Side-chain changes in a nanobody against an Arthrobacter SRPBCC domain-containing protein

The starting design was a nanobody that sat with its CDR1 and CDR3 loops around Trp35 of the target, an SRPBCC domain-containing protein from Arthrobacter. Nothing was measured at the bench, and all structures and effects on binding are a model's predictions.

Target sequence: MGNISETLYRTLIACPSERVWAELTATGVPRPWMWDSTLSGPLSEGSTYTMAYDGEDLISGTVLAVEQPVRLALTFNPQWNGTVATESPGVLEYTLEHAGEGCELTVRITGLYGASAISVDHDTPGIYAGLKAMLESFPVA

Starting design: QLQLVESGGGLVQAGGSMRLSCAASRNISAYAVGWHRQAPGKQRELVAKIIGEKPTYADSVKGRFTISRDNTKNTVYLQMNSLKVEDTAVYYCAAESALLRVTYWGQGTQVTVSS

Folding the sequences together gives this model.
């Protein structure tokens, strides 16, 4: 029987969905909420993207869907070490819904198996709680 | 490289309180951050950890210690109340990521609880 790991994280951010979208999709700059990693590539359907830490790829993939500012779906190819690079790719999906004056962010990561699934499950709560904290500390530029 | 610097340790009488601080050189919100301690001749043990906004504690400190963070100052705190002689140890701040396979440690701060 195959195991399909799912990581699901949902949080309410006191910030408009457009601002949350802008942070999730910022390219070419270090992202403090994601270890100062840099997201590269056009984020248009069918394009490829990479996420790099300290000049090395952590994750790469293909953009599956871009429904600004409500849904972004990407394939998720782990690259951060040799073990995870041999594992099957997954899918990362962000869904943003209006919630009063703010935004409910749902982060869903599916299809990972083995070491990558464990690492993603461990780190995901901190990453997006950090995004929330950052956005709420600097609510409008 | 992420640098962590602990402060706030020292000598305190049993039953007393003390607050430790850990200043980070950059944003640490994406890391699981926490405090470990090492008493003489013992292995280092986890005391408290906070992931996002969720704290967890070792059984030996529940109800007496509180971990918190201030993301605007890149700082993590450990409030220690009702201190016991058994709490005497070097306390280390740590920030970790499973994906990056890293743990960053501070240099440690001594806490000594006298009877």
């Amino acid at each position: 029987m195959g195991n399909i790991s799912e990581t699901l994280y949902r949080t309410l951010i006191a910030c408009p969905s457009e601002r949350v979208w802008a942070e999730l999709t910022a390219t070419g700059v270090p992202r403090p909420w994601m270890w100062d990693s840099t997201l590269s590539g056009p984020l248009s359907e069918g394009s490829t993207y990479t996420m790099a830490y300290d000049g090395e790829d952590l994750i790469s993939g293909t953009v599956l869907a871009v429904e600004q500012p409500v849904r972004l779906a990407l394939t998720f190819n782990p690259q951060w070490n040799g073990t995870v690079a041999t594992e099957s790719p997954g899918v990362l999906e962000y869904t943003l819904e209006h919630a009063g004056e703010g935004c409910e962010l749902t982060v869903r990561i599916t299809g990972l198996y083995g070491a990558s699934a464990i690492s993603v499950d461990h780190d995901t709560p901190g990453i997006y709680a950090g995004l929330k904290a950052m956005l709420e500390s600097f609510p409008v530029a | 490289q992420l640098q962590l610097v602990e402060s706030g340790g020292g000598l305190v009488q049993a039953g007393g309180s003390m607050r430790l601080s850990c200043a980070a050189s950059r944003n640490i919100s994406a890391y699981a951050v926490g405090w470990h301690r090492q008493a003489p001749g013992k292995q280092r043990e986890l005391v408290a950890k906070i992931i996002g906004e969720k704290p967890t504690y070792a059984d030996s400190v529940k109800g007496r210690f509180t971990i918190s963070r201030d993301n605007t100052k890149n700082t993590v705190y450990l409030q220690m109340n009702s201190l016991k002689v058994e709490d005497t140890a070097v306390y280390y701040c740590a920030a970790e990521s499973a994906l990056l396979r890293v743990t960053y440690w501070g240099q440690g701060t001594q806490v000594t609880v006298s009877s």

Residues are numbered sequentially along each chain, without an antibody scheme. In CDR1, Arg26 formed a salt bridge with target Asp36, while Ala30 and Tyr31 rested against target Trp35. In CDR2, Ile51 met target Pro125. In CDR3, Ser97, Ala98 and Leu99 hydrogen-bonded to target Asp123, and Leu99 and Leu100 covered a hydrophobic patch formed by the target's Trp35, Tyr53, Leu58 and Trp80. Each variant was made from, and compared with, the best design so far, called the incumbent.

1. S97L replaced a CDR3 serine that lay against target Trp35 and hydrogen-bonded to target Asp123. Predicted affinity was far lower. The variant could not be placed reliably on the target, perhaps because leucine adds bulk and has no hydroxyl to offer the aspartate.

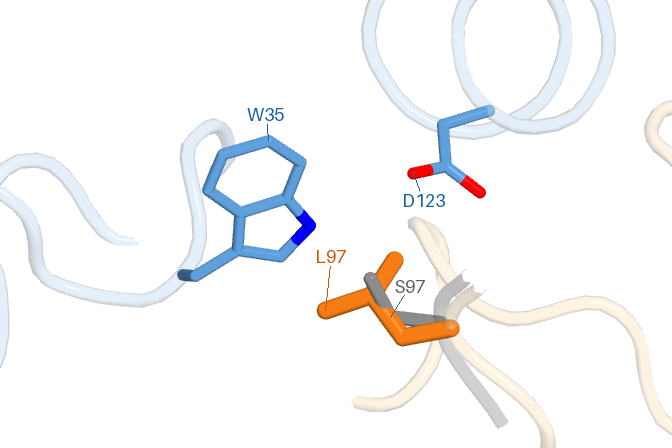
S97L is shown with target Trp35 and Asp123, with the old side chain gray, the new one orange and target residues blue. In every panel, a dashed line is a polar contact in that particular model; the text goes by what most predictions agree on, which may be fewer bonds.

2. Y31F removed the hydroxyl from the CDR1 tyrosine resting on target Trp35. Predicted affinity was about the same, and the incumbent stayed. Phenylalanine kept the contact, suggesting that the ring mattered more than the hydroxyl.

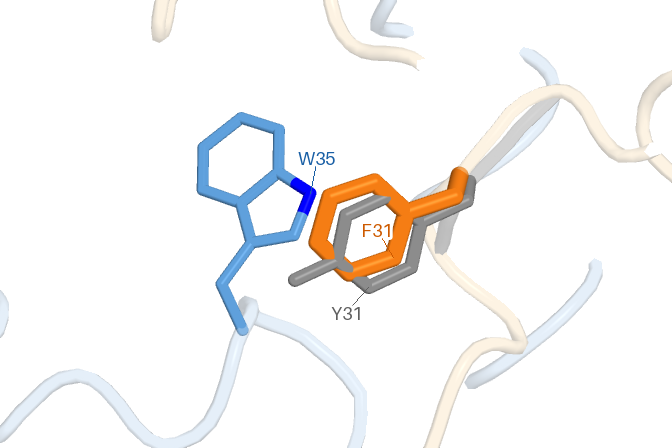
Y31F is shown beside target Trp35.

3. S97N put an amide in place of the binder serine that contacted target Trp35 and Asp123. The change was predicted to weaken binding greatly. No dependable pose emerged. Asparagine can donate hydrogen bonds, so its size or geometry was probably the obstacle.

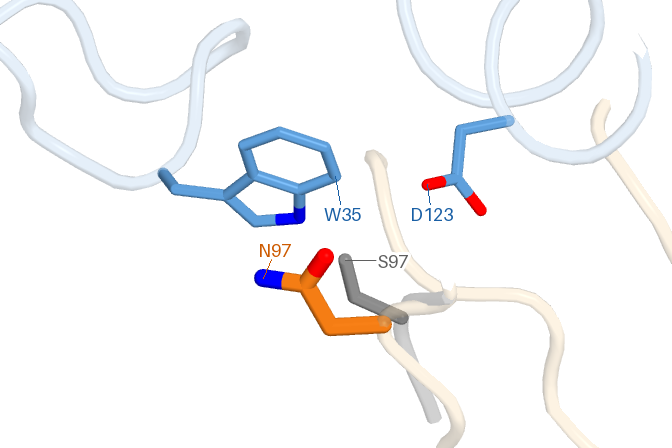
S97N is shown with target Trp35 and Asp123.

4. A30G removed a CDR1 methyl group that touched target Trp35 and Ile127, while R101E reversed the charge of a CDR3 residue that grazed target Asn81. Predicted affinity was higher, and this variant became the incumbent. The backbone of binder Gly30 hydrogen-bonded to target Trp35 and to the backbone of target Gly126, and binder Glu101 hydrogen-bonded to target Asn81. Glycine may have let the loop approach more closely, though either change could have contributed.

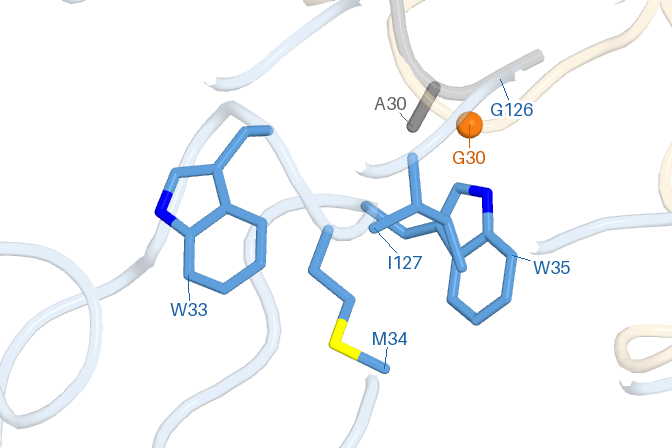
A30G is shown among target Trp33, Met34, Trp35, Gly126 and Ile127.

5. L99D replaced the CDR3 leucine that nestled against target Trp35, Leu58 and Trp80 and bonded through its backbone to target Asp123. Predicted affinity was much lower. The binder's placement became uncertain. A carboxylate was probably costly to bury among hydrophobic groups and near another aspartate.

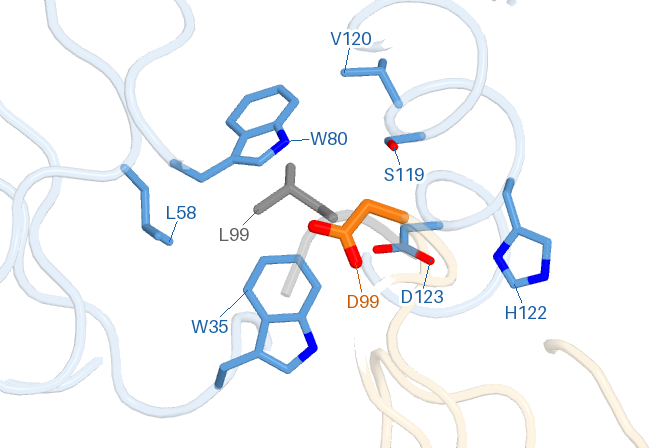
L99D, laid onto the earlier design's pose, is shown with target residues including Trp35, Leu58, Trp80 and Asp123.

6. I51A shortened the CDR2 side chain lying on target Pro125. The change was predicted to strengthen binding and was carried forward. Ala51 only brushed the proline, but binder Asn71 now met target Ala133, and binder Glu96 met target His122. Removing bulk may have let the nanobody settle against the neighboring helical surface.

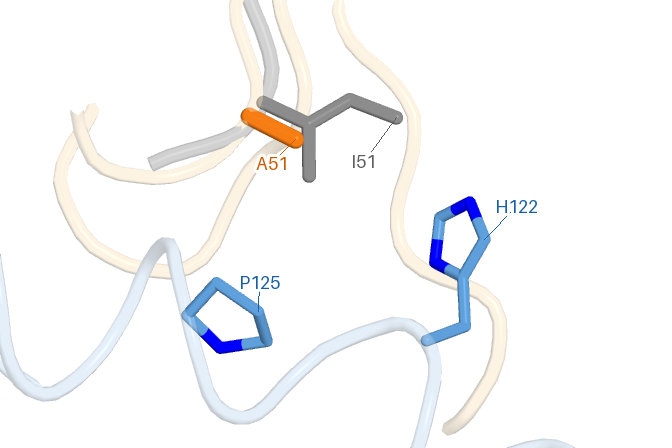
I51A is shown with target His122 and Pro125.

7. L99N replaced the binder leucine on target Trp35, Leu58 and Trp80, and E101A replaced the glutamate bonded to target Asn81. Together they gave a far lower predicted affinity. Asn99 added hydrogen bonds to target Trp80 and Val120 but left target Leu58. Ala101 made no lasting contact, and binder Glu53 parted from target Lys132. The new polar bonds may not have repaid the lost hydrophobic packing, although the changes were not separated here.

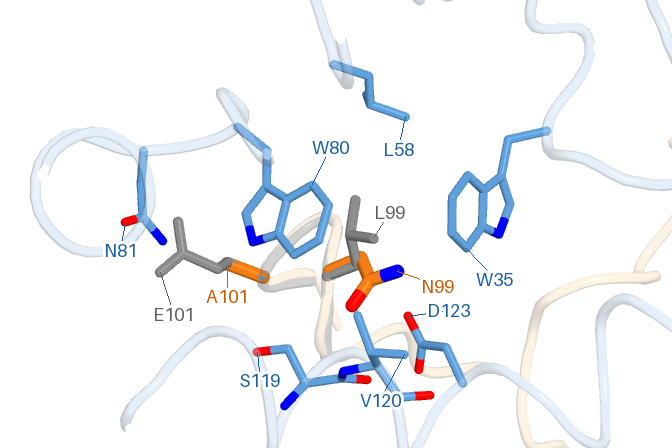
L99N and E101A are shown with target residues including Trp35, Leu58, Trp80, Asn81 and Val120.

8. L99Y exchanged that same leucine, seated on target Trp35, Leu58 and Trp80, for an aromatic residue. Predicted affinity hardly moved, and leucine was retained. Tyr99 kept both tryptophan contacts and the backbone bond to target Asp123, trading target Leu58 for neighbors including Met34, Ile59 and Val120. Binder Lys49 gained a hydrogen bond to target His122, while binder Asn27 left target Pro32. The site apparently accepted a larger, mostly nonpolar group without rewarding it.

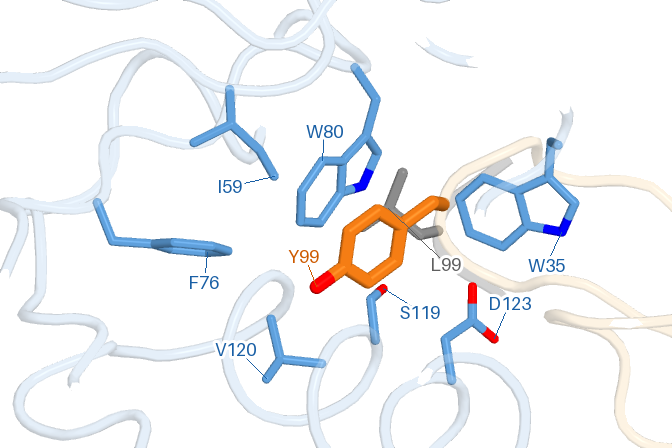
L99Y is shown with target residues including Trp35, Ile59, Trp80, Val120 and Asp123.

9. A32H enlarged a CDR1 alanine in marginal contact with target His122, and L99K replaced the leucine on the target's hydrophobic patch. The pair was predicted to weaken binding severely. No trustworthy arrangement was found. Burying a charge at binder position 99 would fit the earlier aspartate result, but the histidine may also have interfered.

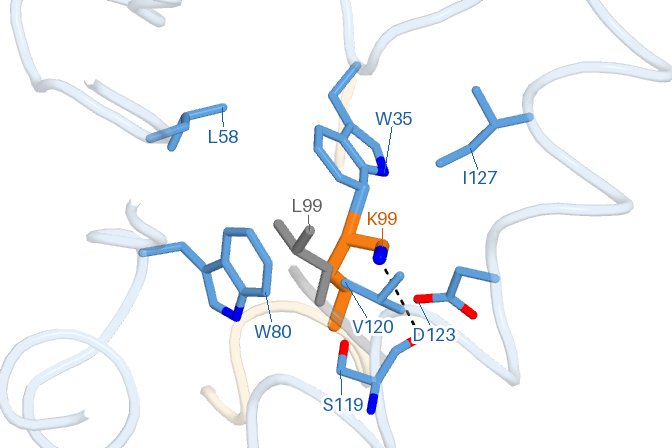
L99K is shown with target residues including Trp35, Leu58, Trp80 and Asp123.

10. N27E altered the binder asparagine on target Pro32, and G30Y replaced the glycine bonded to target Trp35 and Gly126. Predicted affinity was lower. Glu27 had no stable partner, while Tyr30 lay against target Pro32, Trp33 and Gly130 but lacked the Gly126 bond. Despite some gains elsewhere, binder Ser29 lost target Trp33 and Gly130, and binder Glu53 lost target Lys132. The ring may have displaced its own loop.

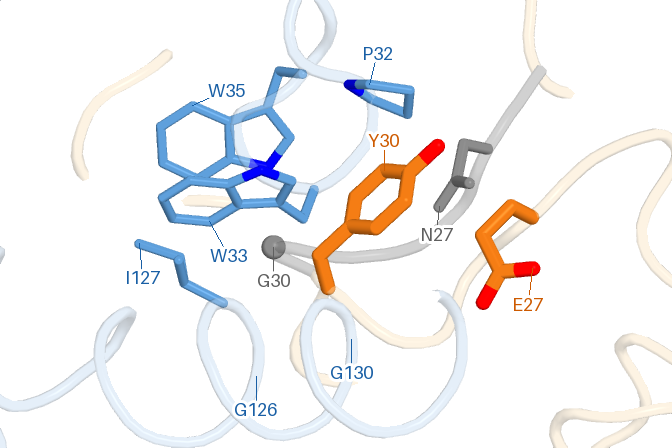
G30Y and N27E are shown with target Pro32, Trp33, Trp35, Gly126, Ile127 and Gly130.

11. E101S shortened the CDR3 glutamate that hydrogen-bonded to target Asn81. Predicted affinity was essentially unchanged, so the incumbent remained. Ser101 found no consistent partner. The bond thus seemed dispensable, which pointed toward A30G in variant 4, although removing the arginine might also have helped.

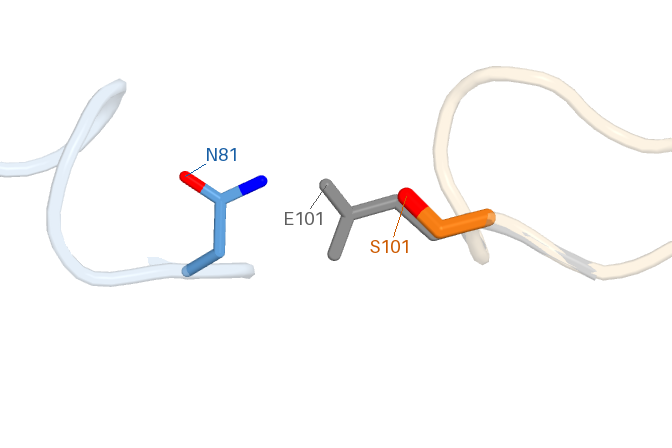
E101S is shown beside target Asn81.

12. E53Q neutralized the CDR2 glutamate lying against target Lys132. This was predicted to weaken binding. Gln53 held no persistent contact. Since the two side chains are similar in size, lost attraction to the positive lysine was a likely cause.

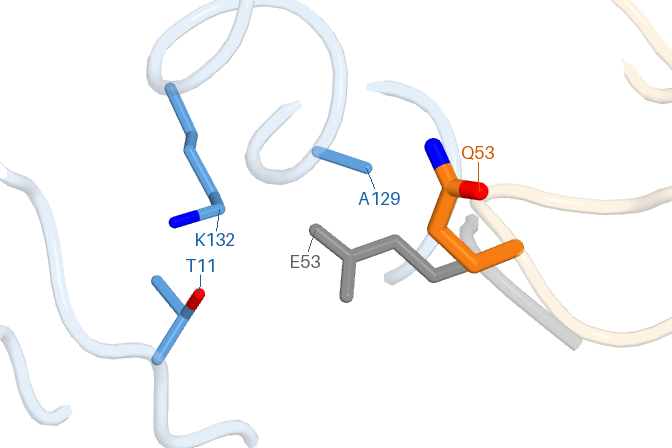
E53Q is shown with target Thr11, Ala129 and Lys132.

13. G30A restored alanine where the binder's backbone bonded to target Trp35 and Gly126, and Y31W enlarged the ring resting on target Trp35. Predicted affinity was far lower. Both residues touched Trp35, and Ala30 regained target Ile127, but the Gly126 bond disappeared. Binder Ser29 also left target Trp33, and binder Glu53 left target Lys132. Added bulk at either position may have unseated CDR1.

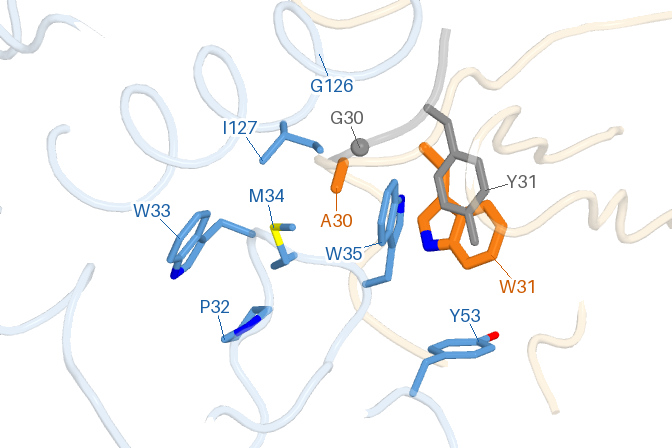
G30A and Y31W are shown with target residues including Trp33, Trp35, Gly126 and Ile127.

14. S97G removed the binder side chain that touched target Trp35 and bonded to target Asp123. The result was a much lower predicted affinity. Gly97 made only glancing contact with the aspartate. Crowding could not readily explain this, so the serine's own contacts, or its restraint of the loop, probably mattered.

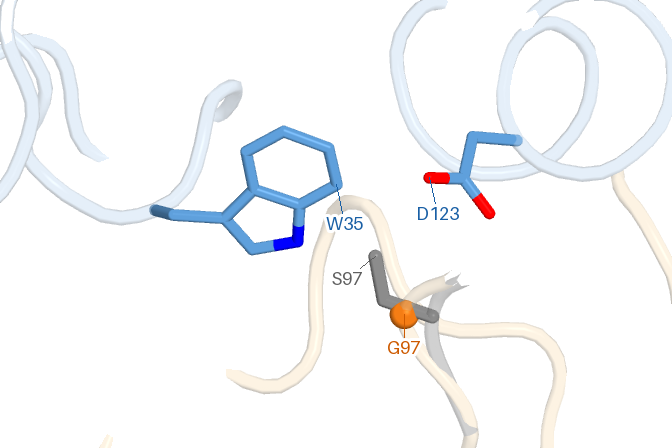
S97G is shown with target Trp35 and Asp123.

15. A98R lengthened a CDR3 residue that lay against target Ser119 and His122 and bonded through its backbone to target Asp123. Predicted affinity stayed level, and the change was not kept. Arg98 preserved all these contacts, suggesting that they depended little on side-chain length. Binder Lys49 gained a hydrogen bond to target His122, perhaps offsetting the separation of binder Glu53 from target Lys132.

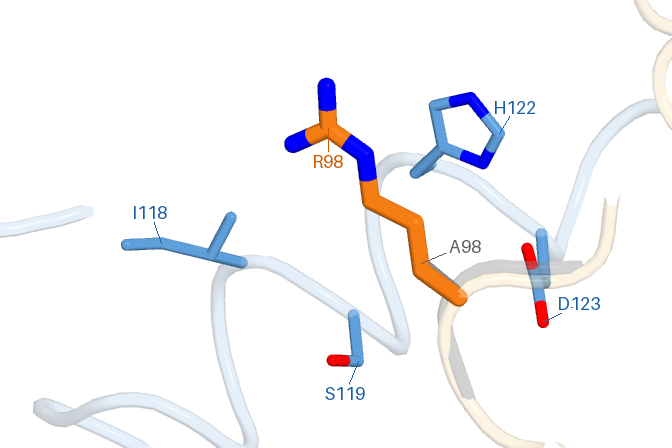
A98R is shown with target Ile118, Ser119, His122 and Asp123.

16. Y31V exchanged the CDR1 ring on target Trp35 for a short, branched side chain. It was predicted to weaken binding sharply. The model could not settle on a pose. Given that phenylalanine was tolerated, valine probably lacked the reach and flat face needed against the tryptophan.

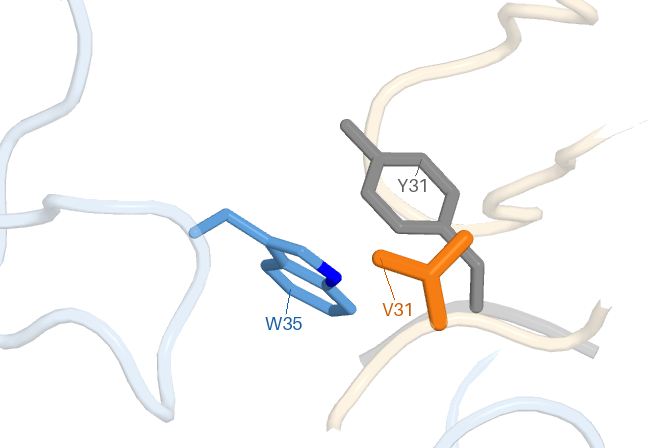
Y31V is shown beside target Trp35.

17. G30D replaced the CDR1 glycine bonded to target Trp35 and Gly126, and G52Q replaced a CDR2 glycine that skimmed target Pro125, Gly126 and Ala129. Predicted affinity was far lower. Asp30 contacted target Trp33, Trp35 and Ile127 but lost the Gly126 bond, while Gln52 touched target His122 and bonded to the backbone of target Asp121. Binder Ser29 lost its packing, and binder Glu53 switched from target Lys132 to Tyr9. Either new side chain may have shifted the loops along the helix.

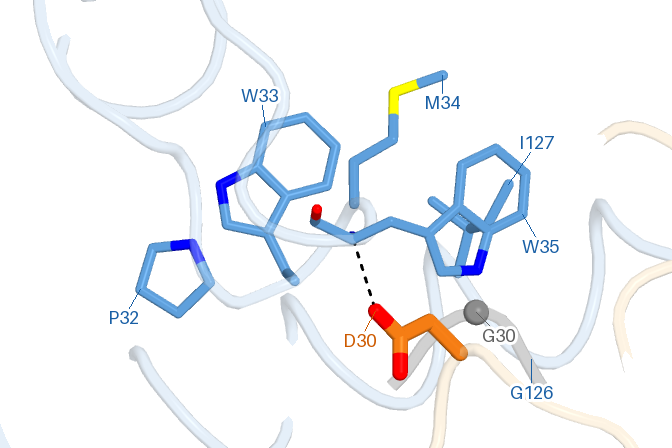
G30D is shown among target Pro32, Trp33, Met34, Trp35, Gly126 and Ile127.

18. S97F put a ring in place of the binder serine contacting target Trp35 and Asp123. This was predicted to weaken binding greatly. No reliable complex was obtained. Like the other replacements here, phenylalanine presumably could not reproduce the fit of a small hydrogen-bond donor.

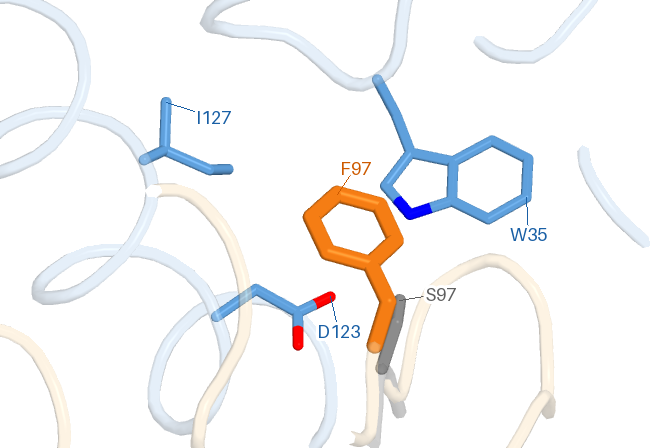
S97F is shown with target Trp35, Asp123 and Ile127.

The best design overall was variant 6, carrying A30G, I51A and R101E. Its predicted affinity was far higher than that of the starting design, and its interface was modelled with moderate confidence.

Final design: QLQLVESGGGLVQAGGSMRLSCAASRNISGYAVGWHRQAPGKQRELVAKIAGEKPTYADSVKGRFTISRDNTKNTVYLQMNSLKVEDTAVYYCAAESALLEVTYWGQGTQVTVSS

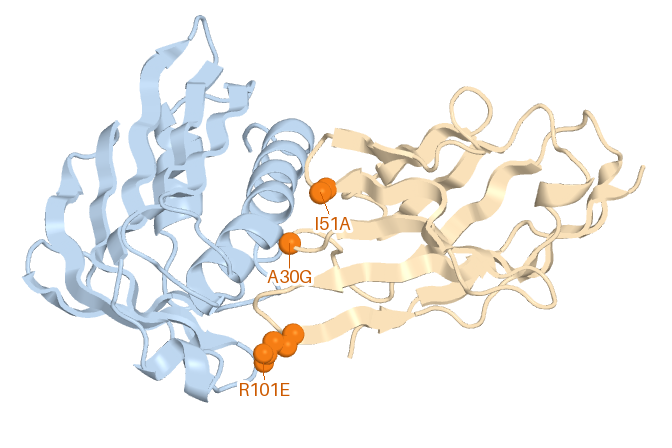
The final complex is shown with the target pale blue, the binder pale orange and the side chains that differ from the start as orange spheres.

The predictions favor a binder that surrounds target Trp35 and hydrogen-bonds to target Asp123. In CDR3, that means serine at position 97 and leucine or tyrosine at 99, with the untested Leu100 covering more of the hydrophobic patch. In CDR1, they favor tyrosine or phenylalanine at 31 and probably glycine at 30, whose backbone can reach target Gly126, although that position was never changed alone. In CDR2, they favor a small residue at 51 and glutamate at 53, facing target Lys132. Binder positions 98 and 101 appear more forgiving.

The predictions argue against replacing binder Ser97, removing the ring at 31, or placing a charged or small polar group at 99. Paired changes also suggest avoiding added bulk at binder positions 30 to 32 and 52. Extra contacts alone did not ensure higher predicted affinity, and both improvements came from variants with smaller side chains.